Biochemist: The target is an amidohydrolase from Terriglobia, possibly just one domain of it: MSRSILLLIAALLVSCGSPSAPSPVKVIVGAQLDPGHDRPRLEHSVIVIREGKFEAVGPQASTPVPKGAQITSGMGKLITPAPSSALIAAGEPADLVLRNAATKSAEMIMHDGEWLK

The starting binder is a nanobody: QVQLQESGGGLVQAGGSLRLSCATSTHISSLNFMAWFRQAPGKEREFVAVLYVFGDYTDYANSVKNRFTISRDNAKNTVYLQMNSLKPEDTAVYYCAAKSGDGNPWDPNSYANWGQGTQVTVSS

Here is the predicted structure of the unmutated complex.
Amino acid sequence: MSRSILLLIAALLVSCGSPSAPSPVKVIVGAQLDPGHDRPRLEHSVIVIREGKFEAVGPQASTPVPKGAQITSGMGKLITPAPSSALIAAGEPADLVLRNAATKSAEMIMHDGEWLK
Amino acid sequence: QVQLQESGGGLVQAGGSLRLSCATSTHISSLNFMAWFRQAPGKEREFVAVLYVFGDYTDYANSVKNRFTISRDNAKNTVYLQMNSLKPEDTAVYYCAAKSGDGNPWDPNSYANWGQGTQVTVSS
Repeated sequence: MSRSILLLIAALLVSCGSPSAPSPVKVIVGAQLDPGHDRPRLEHSVIVIREGKFEAVGPQASTPVPKGAQITSGMGKLITPAPSSALIAAGEPADLVLRNAATKSAEMIMHDGEWLK
Repeated sequence: QVQLQESGGGLVQAGGSLRLSCATSTHISSLNFMAWFRQAPGKEREFVAVLYVFGDYTDYANSVKNRFTISRDNAKNTVYLQMNSLKPEDTAVYYCAAKSGDGNPWDPNSYANWGQGTQVTVSS
């Protein structure tokens, strides 16, 4: 069994009958955002990810950051949809590409609210 | 390693004000978060205020919201905590903390860099 499966099994064994702890809320702050579907670009965005979905997507000035979230700086970064045909908006699956804003090169990919690598 | 030094603590009567300072050994713009925490005797260290250096965002513990203000002066490499309308329950050692990486800035366990603390005592 994978180490991830063993960790889940160990948690269940230690806390017999207890539900799994939910994933922490993740927030990306300050990135340029191309949300897809010809929607306007945001120069400084806040993206809130909860339980594999986007909970909030909006301008940094007006989008609250939930207390207790795991915060990633998006400064100098550009966020685009994954796949390119998708939409980054509240309620959508939390799939995105984090890119260097100057070069557009992909640096990180998020799938179902989890960073891949 | 970032070195942090708090100052400005002391004894003040309830309703009074103090301004705490936290001098840093590095440019503040090289950090992601600067925060204040406090610890009363027999209690755990608790979150007070945070400044997200890269986005002009601040947040406060509910118990201090609208009374305390975190701010910075980049030229002096200093972060401040303005404390107004002080109450006896604000009595604690106040700690400055800094973090250069990503993470949860409300959690004291996410910070590796701490000052020595400065005592604030609010008499009734």

With each chain numbered sequentially, how does it sit?

Structural biologist: Its CDR loops lie along the target's stretch from Val65 to Met75. The binder's Phe33, Tyr52, Asp102, Gly103, Pro105 and Trp106 gather around the target's Ile71. All structures here are predictions, and each mutation's effect is computed from the modelled interface, not measured.

Biochemist: What does Tyr52His/Asn104Tyr do?

Structural biologist: Tyr52, in CDR2, rests on the target's Val65 and Ile71, while Asn104, in CDR3, hydrogen-bonds to its Gly68 backbone. Predicted binding is weaker, with no reliable pose. Histidine may be too polar for that patch, or tyrosine may forfeit the hydrogen bond.

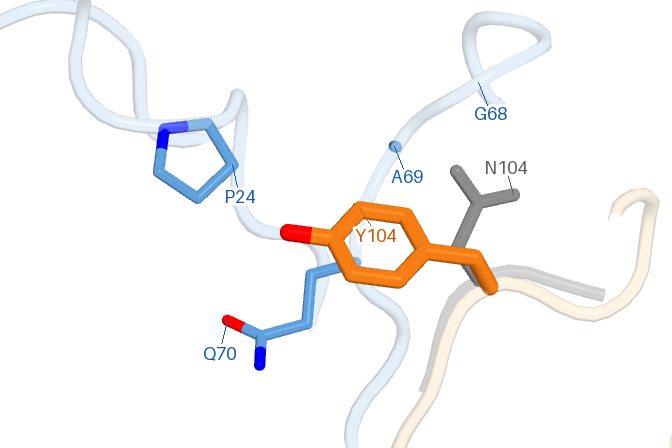
Asn104Tyr near the target's Gly68, Ala69 and Gln70, with the old side chain gray, the new one orange and target residues blue. Each close-up shows one of several predicted models, with close polar atoms joined by dashes; the text goes by what most predictions agree on, which may be fewer bonds.

Biochemist: And Phe54Leu/Asp102Asn?

Structural biologist: Phe54, in CDR2, covers the target's Val29, Ser73 and Met75. Asp102, in CDR3, touches its Ile71 and Thr72 and hydrogen-bonds to the Ser73 backbone. This candidate is expected to be a much weaker binder. Its placement is uncertain, and either mutation could be responsible.

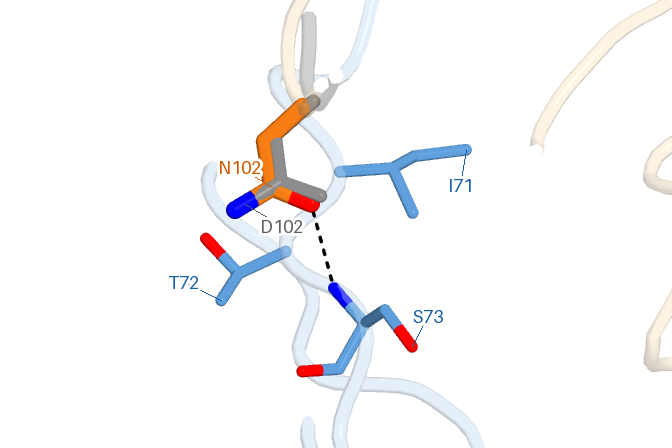
Asp102Asn beside the target's Ile71, Thr72 and Ser73.

Biochemist: What about Asp102Asn alone?

Structural biologist: That changes only the residue bonded to the target's Ser73 backbone. It underperforms in silico and yields no dependable pose. A charged carboxylate probably accepts that hydrogen bond better than a neutral amide. The drop is smaller than before, suggesting that Phe54Leu carries its own cost.

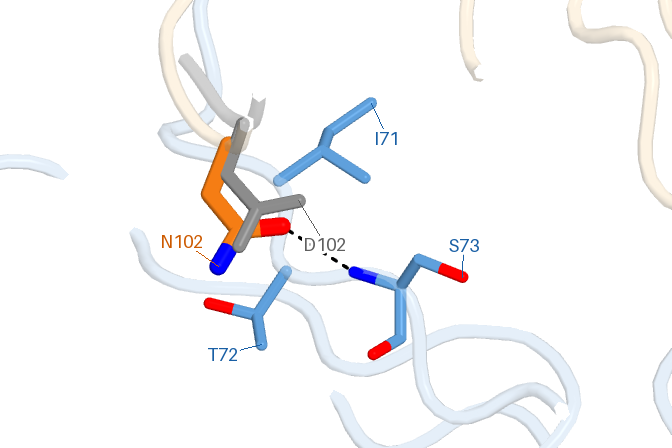
Asp102Asn with the target's Ile71, Thr72 and Ser73.

Biochemist: How does Tyr52Asp fare?

Structural biologist: It replaces the ring lying against the target's Val65 and Ile71, and is expected to reduce affinity sharply. No convincing complex emerges. Burying a charge against hydrophobic side chains is likely costly, since it sheds water without gaining a partner.

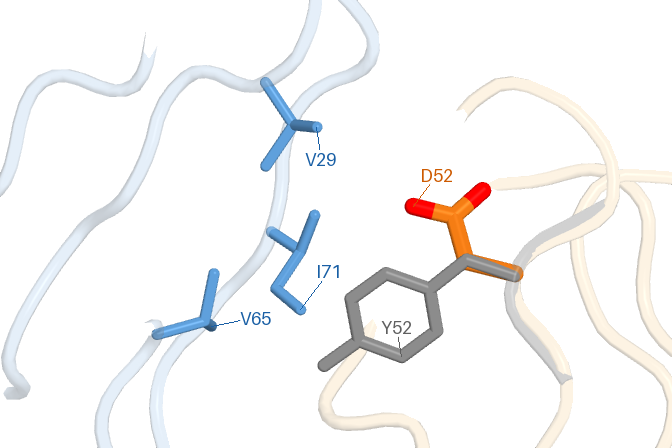
Tyr52Asp laid onto the earlier design's pose, near the target's Val29, Val65 and Ile71.

Biochemist: And Trp106Tyr?

Structural biologist: Trp106, in CDR3, spreads across the target's loop from Pro66 to Ala69 and reaches Ile71. Predicted binding is far weaker, and the pose is unresolved. Tyrosine is still aromatic, but probably too small to cover the same surface.

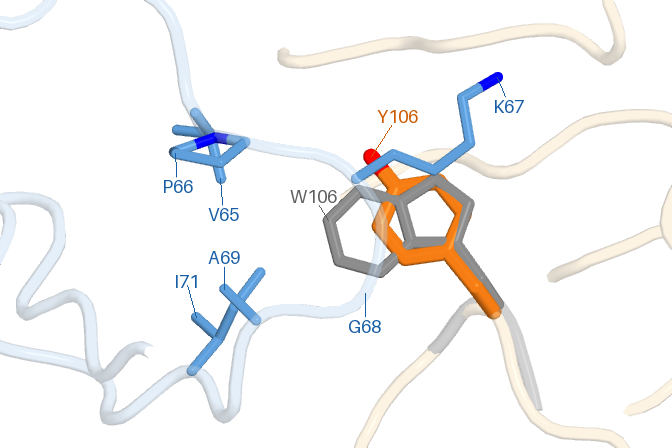
Trp106Tyr laid onto the earlier design's pose, by the target's Val65 to Ala69 and Ile71.

Biochemist: What happens with Tyr52Met/Phe54Ser?

Structural biologist: Both CDR2 rings go, one from the target's Val65 and Ile71, the other from its Val29, Ser73 and Met75. The candidate outperforms the start by a wide margin in silico and becomes the running best. Met52 now contacts Val29, while Ser54 hydrogen-bonds to Ser73 and touches Met75. Flexible, nonpolar methionine may fit better than tyrosine, though this pair cannot apportion the credit.

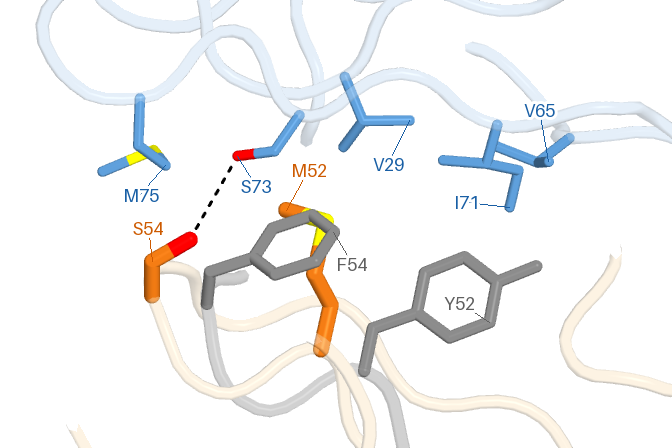
Tyr52Met/Phe54Ser among the target's Val29, Val65, Ile71, Ser73 and Met75.

Biochemist: Building on that, what does Tyr57Phe/Gly103Pro do?

Structural biologist: Tyr57, in CDR2, leans on the target's Val65, and Gly103, in CDR3, pairs backbone to backbone with its Ile71. A much weaker binder is expected, without a trustworthy pose. Proline lacks an amide hydrogen and restricts the backbone, which could break that pairing. The lost tyrosine hydroxyl may matter too.

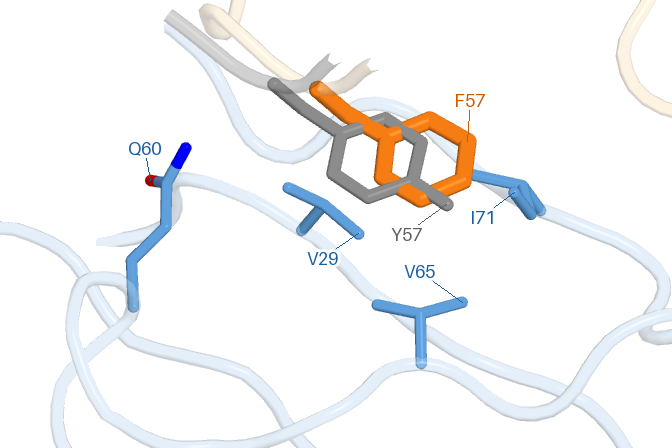
Tyr57Phe near the target's Val29, Gln60, Val65 and Ile71.

Biochemist: And Ser54Phe/Gly103Asp?

Structural biologist: Ser54 meets the target's Ser73 and Met75, and Gly103 makes the backbone bond to its Ile71. Together the mutations underperform badly in silico, leaving the placement unclear. There may be no room for a side chain at 103, but the two effects are entangled.

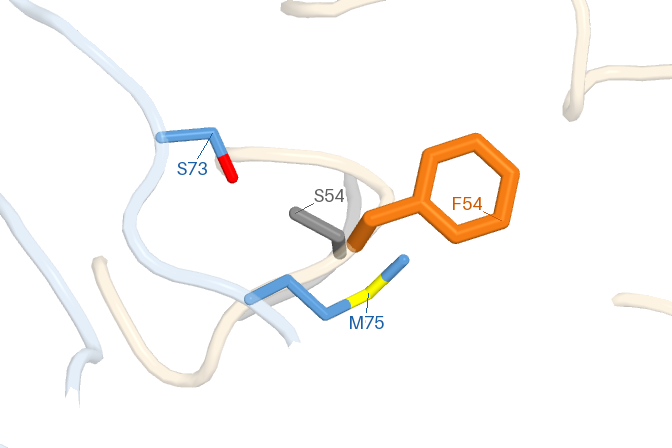
Ser54Phe beside the target's Ser73 and Met75.

Biochemist: What of Asp102Asn/Asn104Ile?

Structural biologist: These CDR3 residues hydrogen-bond to the target's backbone, at Ser73 and Gly68 respectively. The pair is expected to reduce affinity greatly, and no pose is credible. Asp102Asn is already unfavorable in the starting design, and isoleucine's side chain cannot hydrogen-bond, so both anchors may suffer.

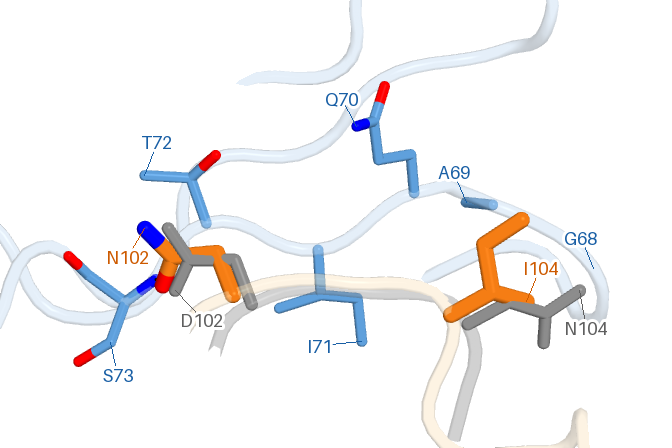
Asp102Asn/Asn104Ile along the target's Gly68 to Ser73.

Biochemist: How about Trp106Ile?

Structural biologist: In the running best, Trp106 spans the target's Val65 through Ala69, plus Ile71. Predicted binding is weaker. Ile106 reaches only Lys67 and Gly68, although the binder's Tyr57 picks up Ile71. Lost coverage again seems likely, but the contacts don't explain why the drop is milder than with tyrosine.

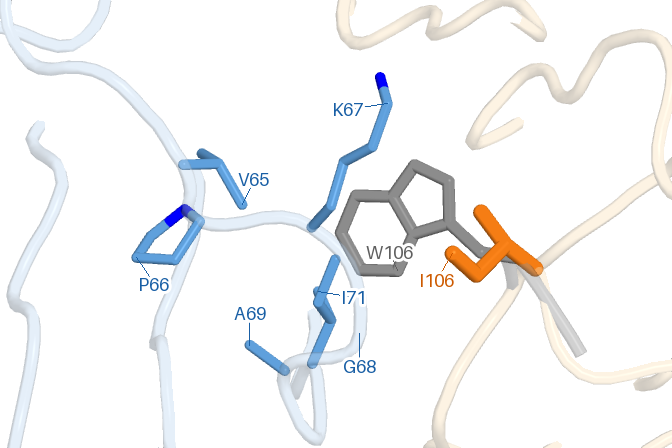
Trp106Ile against the target's Val65 to Ala69 and Ile71.

Biochemist: And Phe33Thr/Asp102Glu?

Structural biologist: Phe33, in CDR1, presses on the target's Ile71, while Asp102 meets its Thr72 and Ser73. This is expected to be a far weaker binder, with no settled pose. Threonine offers less hydrophobic surface, and glutamate keeps the charge but may overshoot the backbone bond.

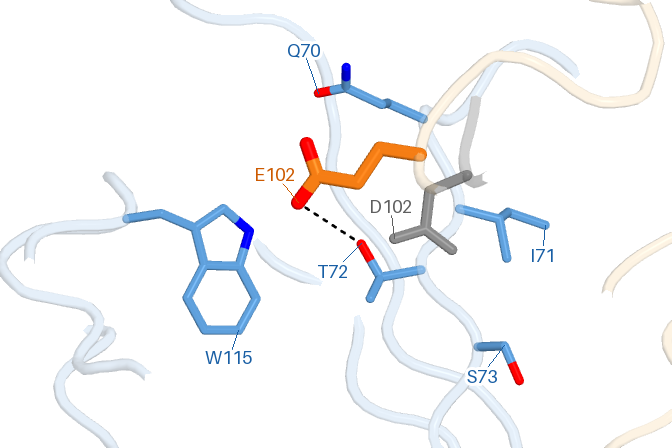
Asp102Glu near the target's Gln70 to Ser73 and Trp115.

Biochemist: What comes of Tyr57Arg/Gly103Ser?

Structural biologist: The original residues contact the target's Val65 and Ile71 backbone, respectively. Predicted binding falls steeply, and the model cannot place the binder reliably. Arginine may suit valine poorly, or even serine may crowd the backbone pairing.

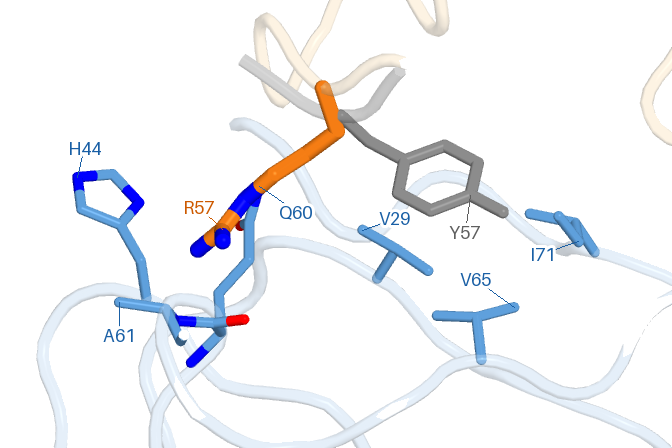
Tyr57Arg laid onto the earlier design's pose, near the target's Val29, Gln60, Val65 and Ile71.

Biochemist: And Ser54Phe by itself?

Structural biologist: It gives up the serine's hydrogen bond to the target's Ser73, next to Met75. It is expected to enhance affinity and becomes the running best. Phe54 covers the target's Val29, Ile71, Ser73 and Met75, and that packing probably outweighs the lost bond. Met52 gains Ile71 and Tyr57 bonds to the Val65 backbone, while Trp106 slips off Val65.

Only Tyr52Met now separates this design from the start, so methionine accounts for the earlier gain. The result also implicates Gly103Asp in the Ser54Phe/Gly103Asp drop.

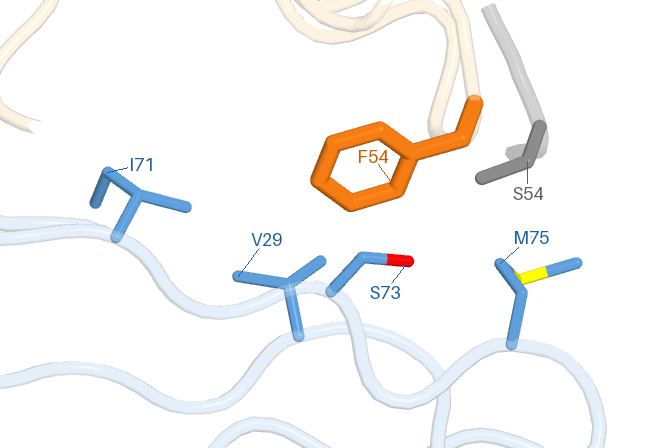
Ser54Phe with the target's Val29, Ile71, Ser73 and Met75.

Biochemist: From there, what does Gly55Arg/Pro105Trp do?

Structural biologist: Gly55, in CDR2, just grazes the target's Gln60, and Pro105, in CDR3, sits against its Ile71. The candidate underperforms heavily in silico and has no well-defined pose. Either bulky replacement could clash, and losing proline may loosen CDR3.

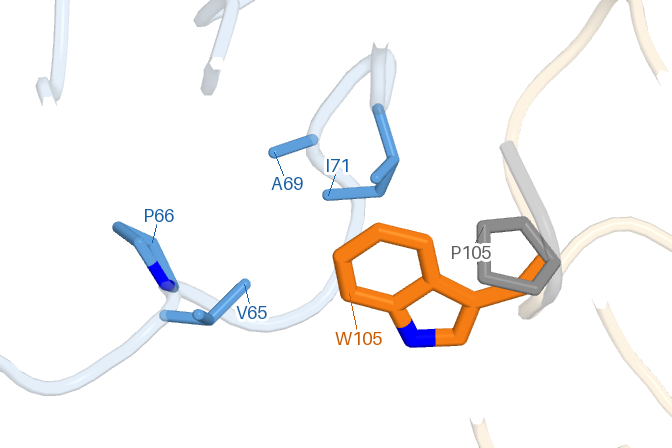
Pro105Trp laid onto the earlier design's pose, near the target's Val65, Pro66, Ala69 and Ile71.

Biochemist: What about Gly55Ser/Asp59Val?

Structural biologist: Gly55 has that faint contact with the target's Gln60, and Asp59, also in CDR2, forms a salt bridge with its Lys67. A stronger binder is expected, making this the running best. Ser55 hydrogen-bonds through its backbone to Gln60, and Val59 nestles against Lys67, which also bonds to the binder's framework Asn62. Tyr57 adds contact with the target's Gln60 and a bond to its Thr63 backbone, while Asn104 and Trp106 lose some packing. The new contacts apparently outweigh an exposed salt bridge, though neither mutation is isolated.

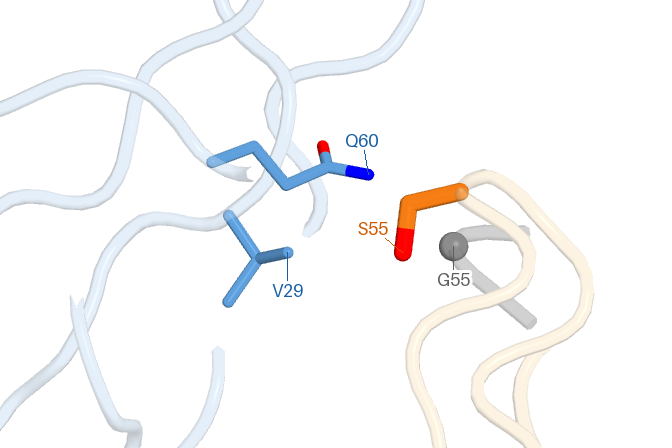
Gly55Ser near the target's Val29 and Gln60.

Biochemist: And Phe54Ser/Ser55Gly?

Structural biologist: Phe54 lies on the target's Val29, Ser73 and Met75, and Ser55 bonds to its Gln60. Predicted binding is much weaker, with the pose in doubt. Losing the ring fits the earlier comparison at 54, and glycine may also leave CDR2 too flexible.

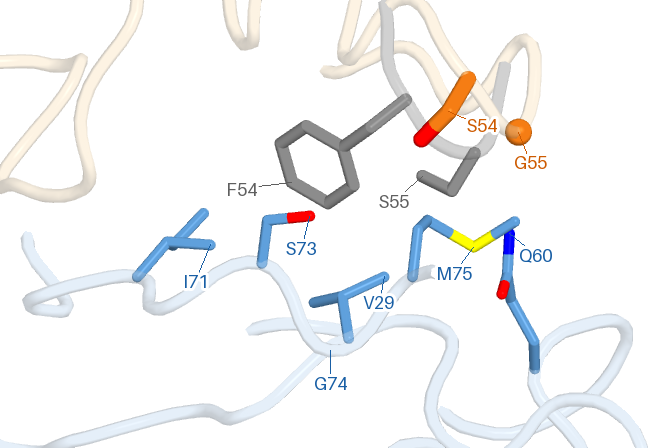
Phe54Ser/Ser55Gly near the target's Val29, Gln60, Ile71 and Ser73 to Met75.

Biochemist: Which design is best overall?

Structural biologist: The one carrying Tyr52Met/Gly55Ser/Asp59Val, which has a confidently modelled interface and is expected to bind far more strongly than the start: QVQLQESGGGLVQAGGSLRLSCATSTHISSLNFMAWFRQAPGKEREFVAVLMVFSDYTVYANSVKNRFTISRDNAKNTVYLQMNSLKPEDTAVYYCAAKSGDGNPWDPNSYANWGQGTQVTVSS

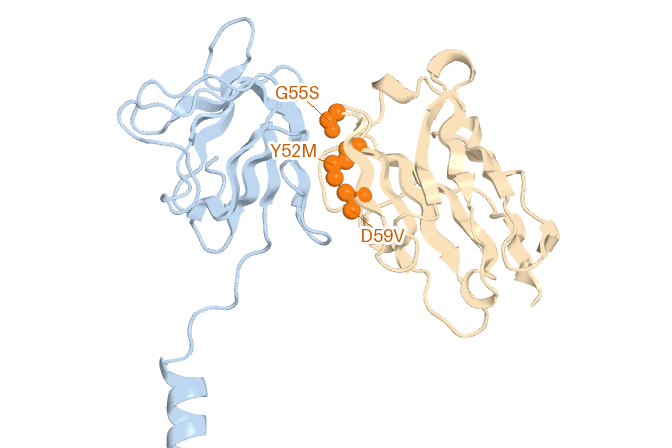
The whole final complex, with the target pale blue, the binder pale orange and side chains that differ from the start as orange spheres.

Biochemist: So what does this target want from a binder?

Structural biologist: The predictions favor nonpolar packing around its Ile71 and Val29, supplied by the binder's Phe33, Met52, Phe54 and Pro105, with a broad tryptophan at 106 over the neighboring loop. Methionine at 52 is the clearest gain.

They also favor hydrogen bonds to the target's backbone: Asp102 to Ser73, Gly103 to Ile71, Asn104 to Gly68, and Tyr57 to Thr63 and Val65. Ser55 and Val59 are favored as a pair, so the target's Lys67 does not seem to need a salt bridge.

They argue against charge at 52, serine in place of Phe54, a neutral amide at 102, smaller residues at 106 and probably any side chain at 103. The case for keeping Phe33, Tyr57, Asn104 and Pro105 is less certain, since each changes only alongside another mutation.